# Mutations in a minibinder against an acyl carrier protein

The target was an acyl carrier protein from Actinomycetes.

Target sequence: MDQAFVDTLRPHLRYLTPEQELRPEDRLRDLGLNSMQAIDLVFDLEDNCGVTLPDDQLTDANFETAGSLWAAVESARSASLQDAR

Starting binder sequence: SNEEARERFADFKASLVILRFEAREVPSEAAKRLRLALLEALREIHRLLKGDASDEEMREAIRRIIRELRKYVEEVGDEEIERMFDAIEEEFGN

Backbone model:
């Protein structure tokens, strides 16, 4: 998971301390991500990581763990880059 | 105060999030269009809350968003969606 993604995600995880490393298997709801924070996180990802998740990708499965969310972000970013020319 | 106006704006945001969850339960293209319009509204609210929006800017945004969303809600024609939106308009539309 790249640093921009991690830095964008950490402020929304109220139970993740500054000393804790964010791991792909970490469950986001257990770290304090609720439905309201998830919507804000989507827009922070647009601002900080340049990725827009389609409405149909805003699913409980994609927001289950840091790893599943990162995979959705990577997939969306790759789709944008394929449109480069 | 601006803090109170920002709290009211955040309450409006929360109401739209809840409406979007309800719109996920309606299997129609009109409901999909409403969900997309809700995301655009929520994006605008997010940007205004991150910035230095004045009380008047926040009130104008609420009125504009309600006006824009009304036509999408009407297209959906779902009784619960209409009821929820009417409550939102009554609480925040002044």
């Amino acid at each position: 998971m790249d640093q921009a993604f991690v830095d964008t995600l950490r402020p929304h995880l109220r139970y993740l301390t500054p000393e804790q490393e964010l791991r792909p298997e970490d469950r986001l709801r257990d770290l304090g991500l609720n439905s309201m924070q998830a919507i804000d996180l989507v827009f922070d990802l647009e601002d900080n990581c340049g990725v827009t998740l389609p409405d149909d990708q805003l699913t409980d499965a994609n927001f289950e763990t840091a790893g599943s969310l990162w995979a959705a972000v990577e997939s969306a970013r790759s789709a944008s880059l394929q449109d480069a020319r | 105060s601006n803090e109170e106006a920002r709290e009211r704006f955040a309450d409006f945001k929360a109401s739209l999030v809840i409406l979007r969850f309800e719109a996920r339960e309606v299997p129609s293209e009109a409901a999909k269009r409403l969900r997309l319009a809700l995301l655009e509204a929520l994006r605008e609210i997010h940007r205004l809350l991150k910035g230095d929006a004045s009380d008047e800017e926040m009130r104008e945004a609420i009125r504009r968003i309600i006006r824009e969303l009304r036509k999408y809600v009407e297209e959906v024609g779902d009784e619960e969606i209409e009821r929820m939106f009417d409550a939102i308009e009554e609480e925040f539309g002044n």

All structures and effects on binding were computed by a predictive model rather than measured.

1. According to the model, D to A at binder position 55 likely had no effect on binding. Neither side chain at this helix 3 site made a lasting contact with the target, and the starting design was retained. (Below, residues belong to the binder unless marked as the target's.)

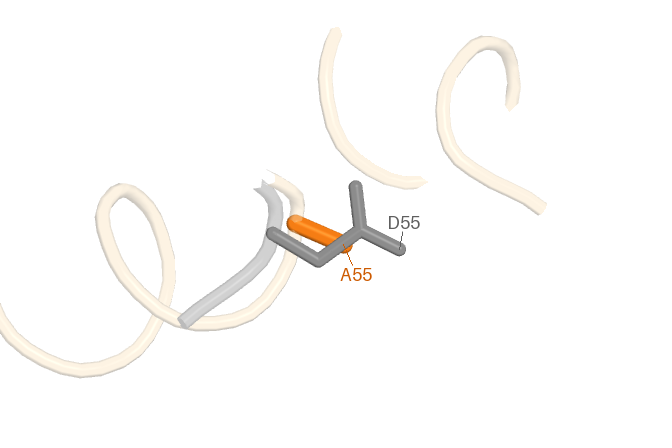
D to A at position 55, with the old side chain gray and the new one orange; target residues, blue in other close-ups, are too distant to appear. Dashes in these pictures mark polar contacts in a single prediction; the discussion ignores those that don't recur across predictions.

2. Together, K to Q at position 13, L to Y at position 36 and L to F at position 39 were a large predicted loss for binding. K13 (helix 1) had formed a salt bridge with target D40, while on helix 2 both leucines had touched target D55 and L39 also target L58. The variant could not be placed reliably, leaving the cause unresolved.

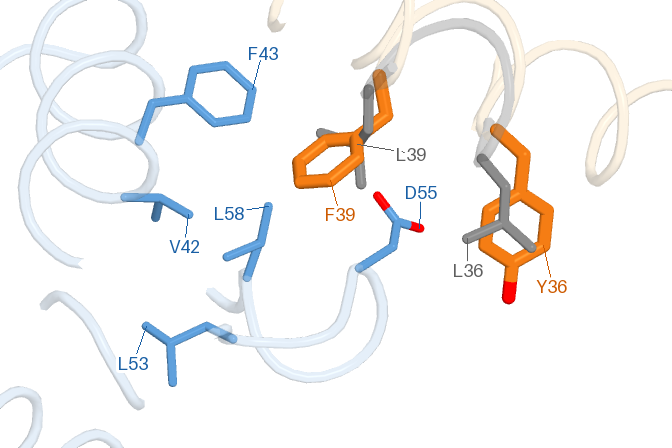
L to F at position 39 and L to Y at position 36, near target F43, D55 and L58.

3. The variant with R to N at position 20, L to E at position 39 and H to L at position 46 behaved in the model as a severely compromised binder. Its position on the target was uncertain. The mutations removed groups that had bonded to target D55 (R20) and D44 (H46) and introduced a carboxylate where L39 had met target D55, any of which could have contributed.

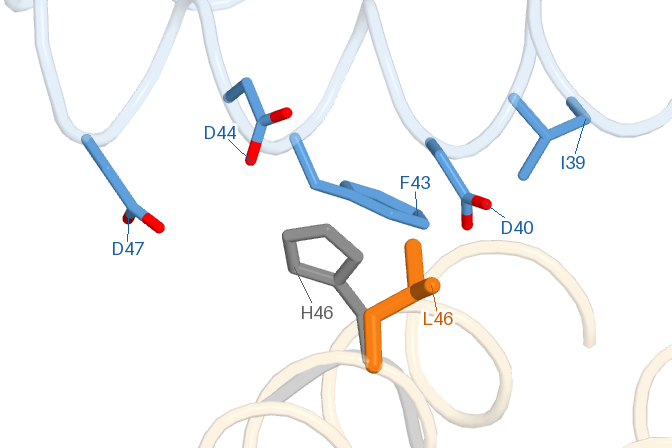
H to L at position 46, overlaid on the earlier design's pose, near target D40, F43 and D44.

4. The next mutation, R to Y at position 20, greatly improved predicted binding. On helix 1, arginine had formed a salt bridge with target D55; tyrosine hydrogen-bonded to that residue and also lay against target I39 and L58. F21 replaced L42 against target I39, and R24 engaged the side chain and backbone of target D55. A ring bearing a hydroxyl probably suited this hydrophobic patch with its acidic edge. This became the best design so far.

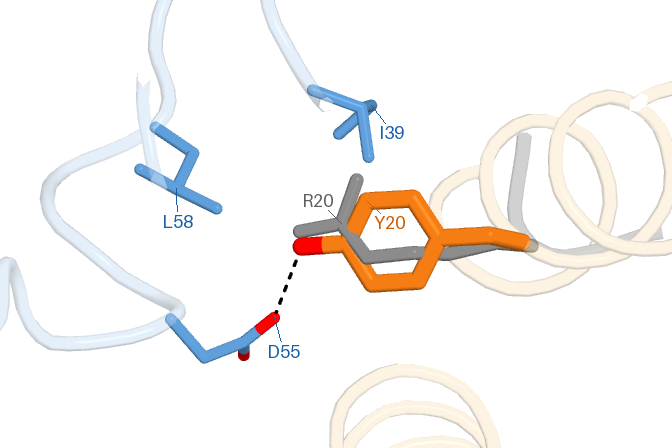
R to Y at position 20, with target I39, D55 and L58.

5. Combining Y to R at position 20, R to Y at position 35 and R to N at position 43 amounted to a steep downgrade in predicted binding. No dependable arrangement of the complex emerged. Besides undoing step 4, the mutations removed two helix 2 arginines that had paired with target D55 and E46, so the individual costs could not be separated.

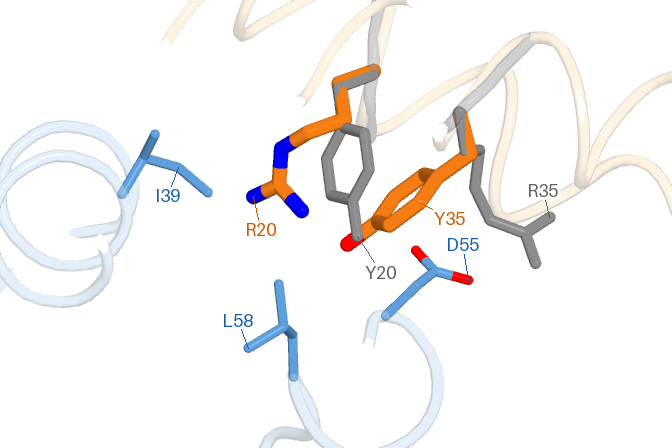
Y to R at position 20 and R to Y at position 35, overlaid on the earlier design's pose, with target I39, D55 and L58.

6. By the model's account, Y to F at position 20 likely diminished binding. The ring still met target I39 but lost target L58 and the hydrogen bond to target D55, with which R24, R35 and L36 also lost interactions. Since the two side chains differ only by a hydroxyl, that group appeared to help organize this region.

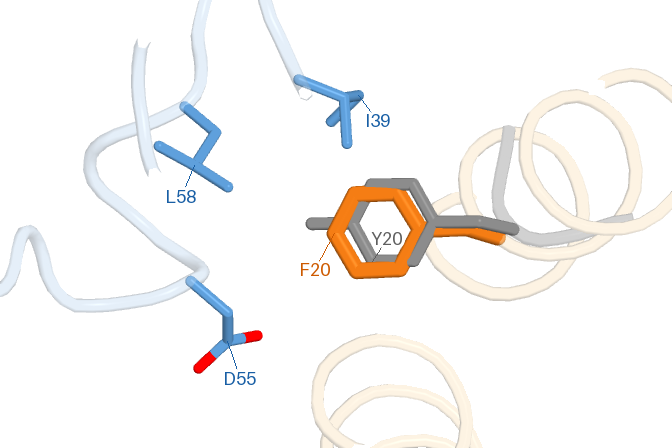
Y to F at position 20, with target I39, D55 and L58.

7. Y to K at position 20 was a heavy loss for modelled binding. Lysine formed a salt bridge with target D55 but, like the original arginine, did not rest against target I39 or L58. The contacts that F21 and R24 had gained in step 4 also disappeared. Charge pairing apparently could not replace the ring.

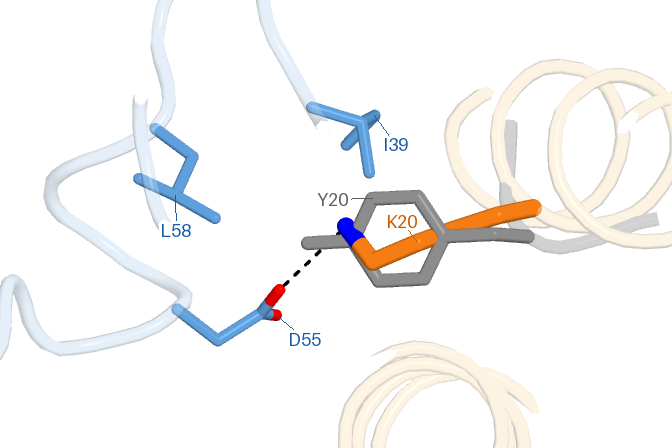
Y to K at position 20, with target I39, D55 and L58.

8. The variant with Y to L at position 20 behaved as a weaker binder in the prediction. Leucine only grazed target I39 and kept neither of tyrosine's contacts with target D55 and L58, suggesting that hydrophobicity without sufficient reach was not enough.

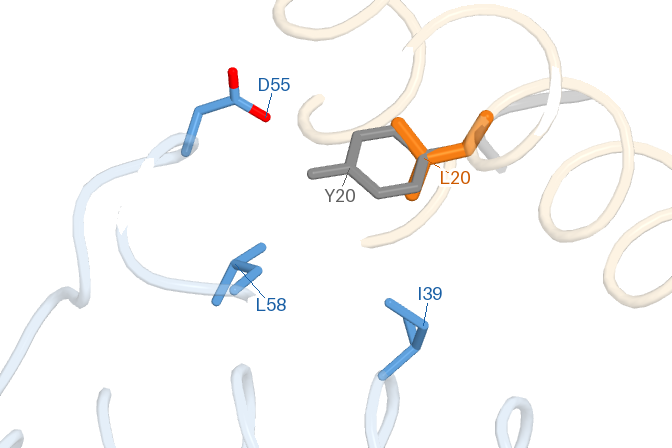
Y to L at position 20, with target I39, D55 and L58.

9. A further helix 1 mutation, V to R at position 17, sharply worsened predicted binding. Valine had sat against target M36 and I39. Arginine kept target M36, hydrogen-bonded to its backbone and paired with target D40, but left target I39, while R24 lost its bond to the target D55 backbone. The new polar contacts may not have repaid the cost of putting a long, charged side chain in a nonpolar site.

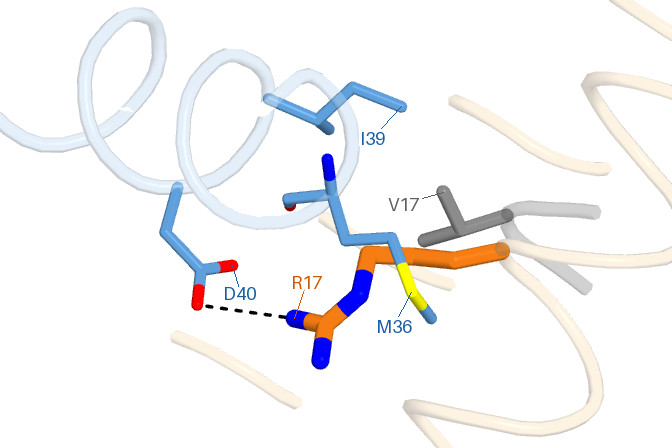
V to R at position 17, with target M36, I39 and D40.

10. K to L at position 13, K to A at position 32 and K to E at position 50 amounted to a major downgrade in computed binding. Position 13 traded its salt bridge with target D40 for contact with target M36, and position 32 lost a marginal contact with target D55. K50 had paired with target D44, whereas E50 lay close to the like charges of target D44 and D47. Repulsion was a plausible contributor, although no mutation was tested alone.

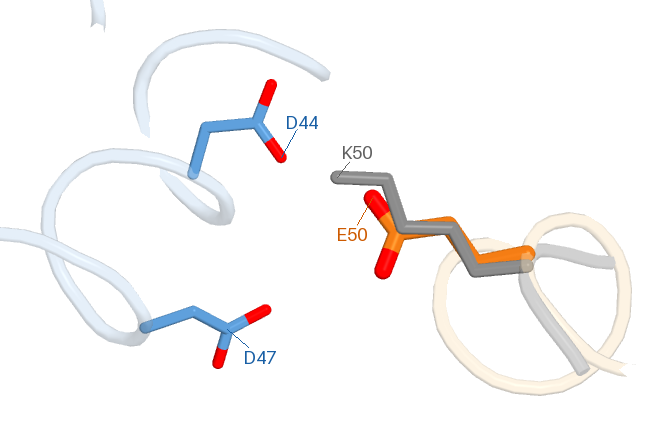
K to E at position 50, with target D44 and D47.

11. According to the model, V to I at position 17, L to Y at position 42 and R to M at position 43 likely diminished binding greatly. V17 had touched target M36 and I39, L42 and R43 had both met target F43, and R43 had paired with target E46. Crowding or the lost charge may have mattered, but the modelled complex was too uncertain to tell.

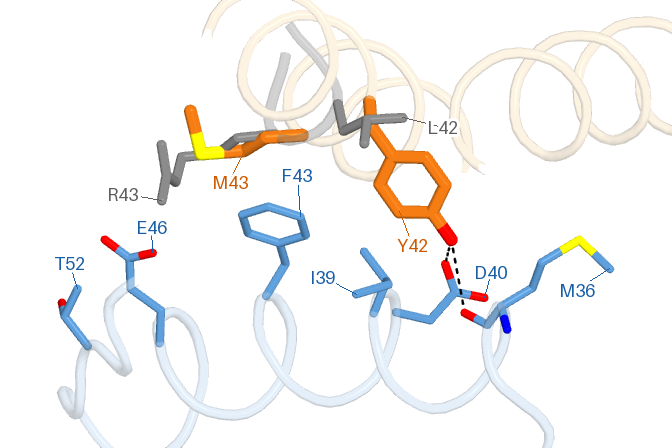
L to Y at position 42 and R to M at position 43, near target I39, F43 and E46.

12. Y to I at position 20 was a large predicted loss for binding. Isoleucine held none of tyrosine's contacts, and neighboring F21 and R24 lost interactions with target I39 and L58, respectively. New contacts from L42 and H46 did not compensate. The short, branched side chain probably could not span the gap.

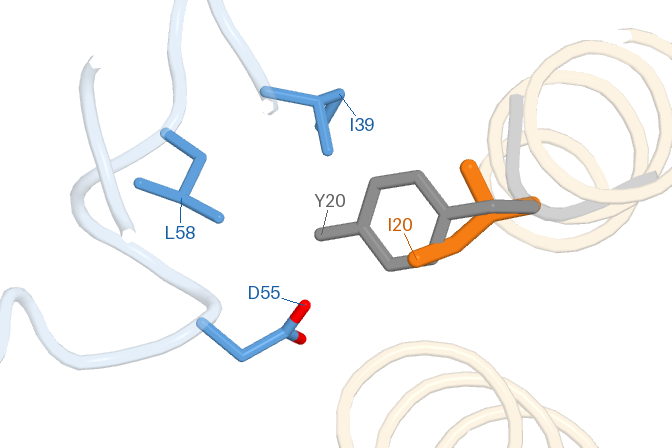
Y to I at position 20, with target I39, D55 and L58.

13. The variant with L to F at position 39 behaved in the model as a poorer binder. Phenylalanine kept leucine's contacts with target D55 and L58 and added target F43. Elsewhere, H46 gained a hydrogen bond to target D47 and R24 lost its bond to the target D55 backbone. These contacts did not clearly explain the decline.

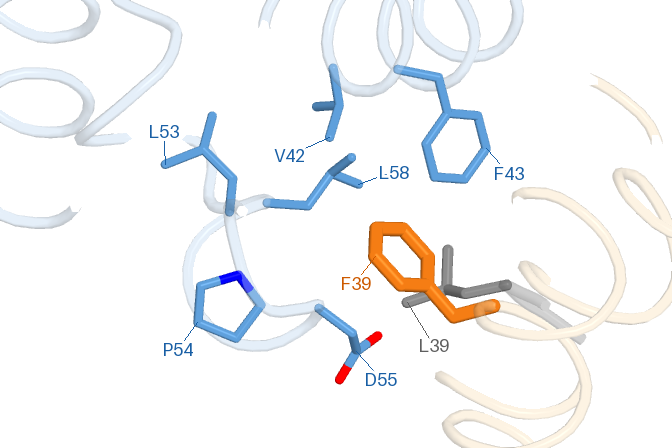
L to F at position 39, near target F43, D55 and L58.

14. The next combination, K to R at position 13, A to L at position 14 and L to E at position 36, worsened predicted binding. R13 and L14 preserved the contacts with target D40 and M36, respectively. E36 still touched target D55 and hydrogen-bonded to its backbone, but brought a like charge close, and R24 lost its bonds to that aspartate. Repulsion may have contributed, though it was not isolated.

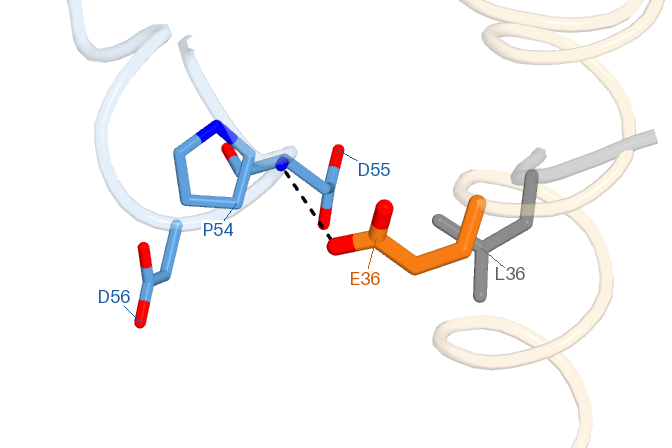
L to E at position 36, with target P54, D55 and D56.

15. V to T at position 17, F to Y at position 21 and H to Y at position 46 amounted to an upgrade in predicted binding. Y21 kept the contacts with target S35 and I39 and added a hydrogen bond to the target S35 backbone. Y46 retained histidine's contacts with target D40 and F43 and its hydrogen bond to target D44, against which it now also lay. T17 kept target M36 but lost target I39, I18 gained target M36, and R24 released target D55. The tyrosines plausibly helped by combining packing with hydrogen bonding, but no single mutation could be credited. This became the best design so far.

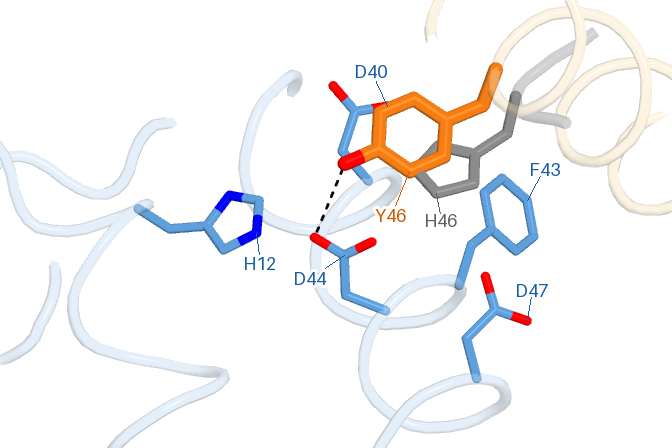
H to Y at position 46, near target D40, F43 and D44.

16. By the model's account, Y to S at position 21 likely diminished binding severely. Serine lost the contacts with target S35 and I39, including the backbone hydrogen bond. A hydroxyl was apparently of little use without a ring to carry it to the target and cover the surface.

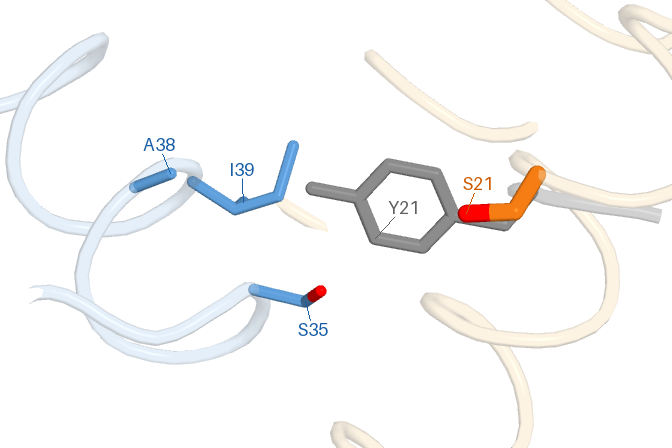
Y to S at position 21, with target S35, A38 and I39.

The best design overall came from step 15 and was predicted to bind far better than the start. It carried V to T at position 17, R to Y at position 20, F to Y at position 21 and H to Y at position 46.

Final binder sequence: SNEEARERFADFKASLTILYYEAREVPSEAAKRLRLALLEALREIYRLLKGDASDEEMREAIRRIIRELRKYVEEVGDEEIERMFDAIEEEFGN

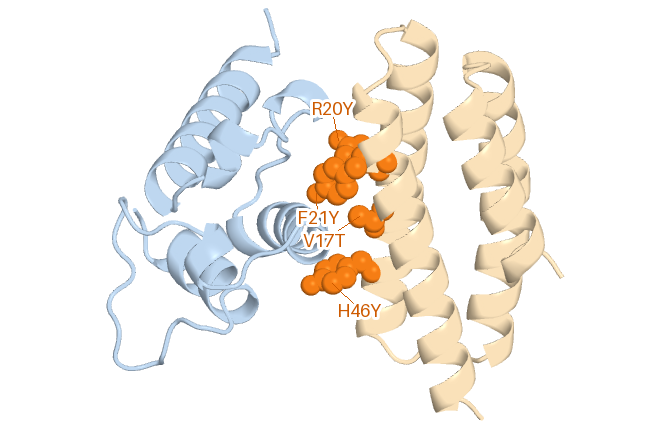
The final complex, with the target pale blue, the binder pale orange and side chains that differ from the start as orange spheres.

The predictions favored a binder that covered the target's hydrophobic M36, I39, F43 and L58 while bonding to the surrounding acidic residues. On helix 1, the clearest preference was for tyrosine at position 20, which reached both target I39 and D55 and outperformed F, L, I, K and R. Position 21 favored an aromatic ring, and position 17 a small, uncharged side chain.

On helix 2, the favored design kept leucines at positions 36, 39 and 42 and placed tyrosine at position 46. Basic K13, R35, R43, R47 and K50 paired with target D40, D44, E46, D47 and D55, although none was tested alone. The predictions disfavored shortening Y20 or Y21, arginine at position 17, phenylalanine at position 39 and, on the evidence of combined mutations only, glutamate facing the target's aspartates.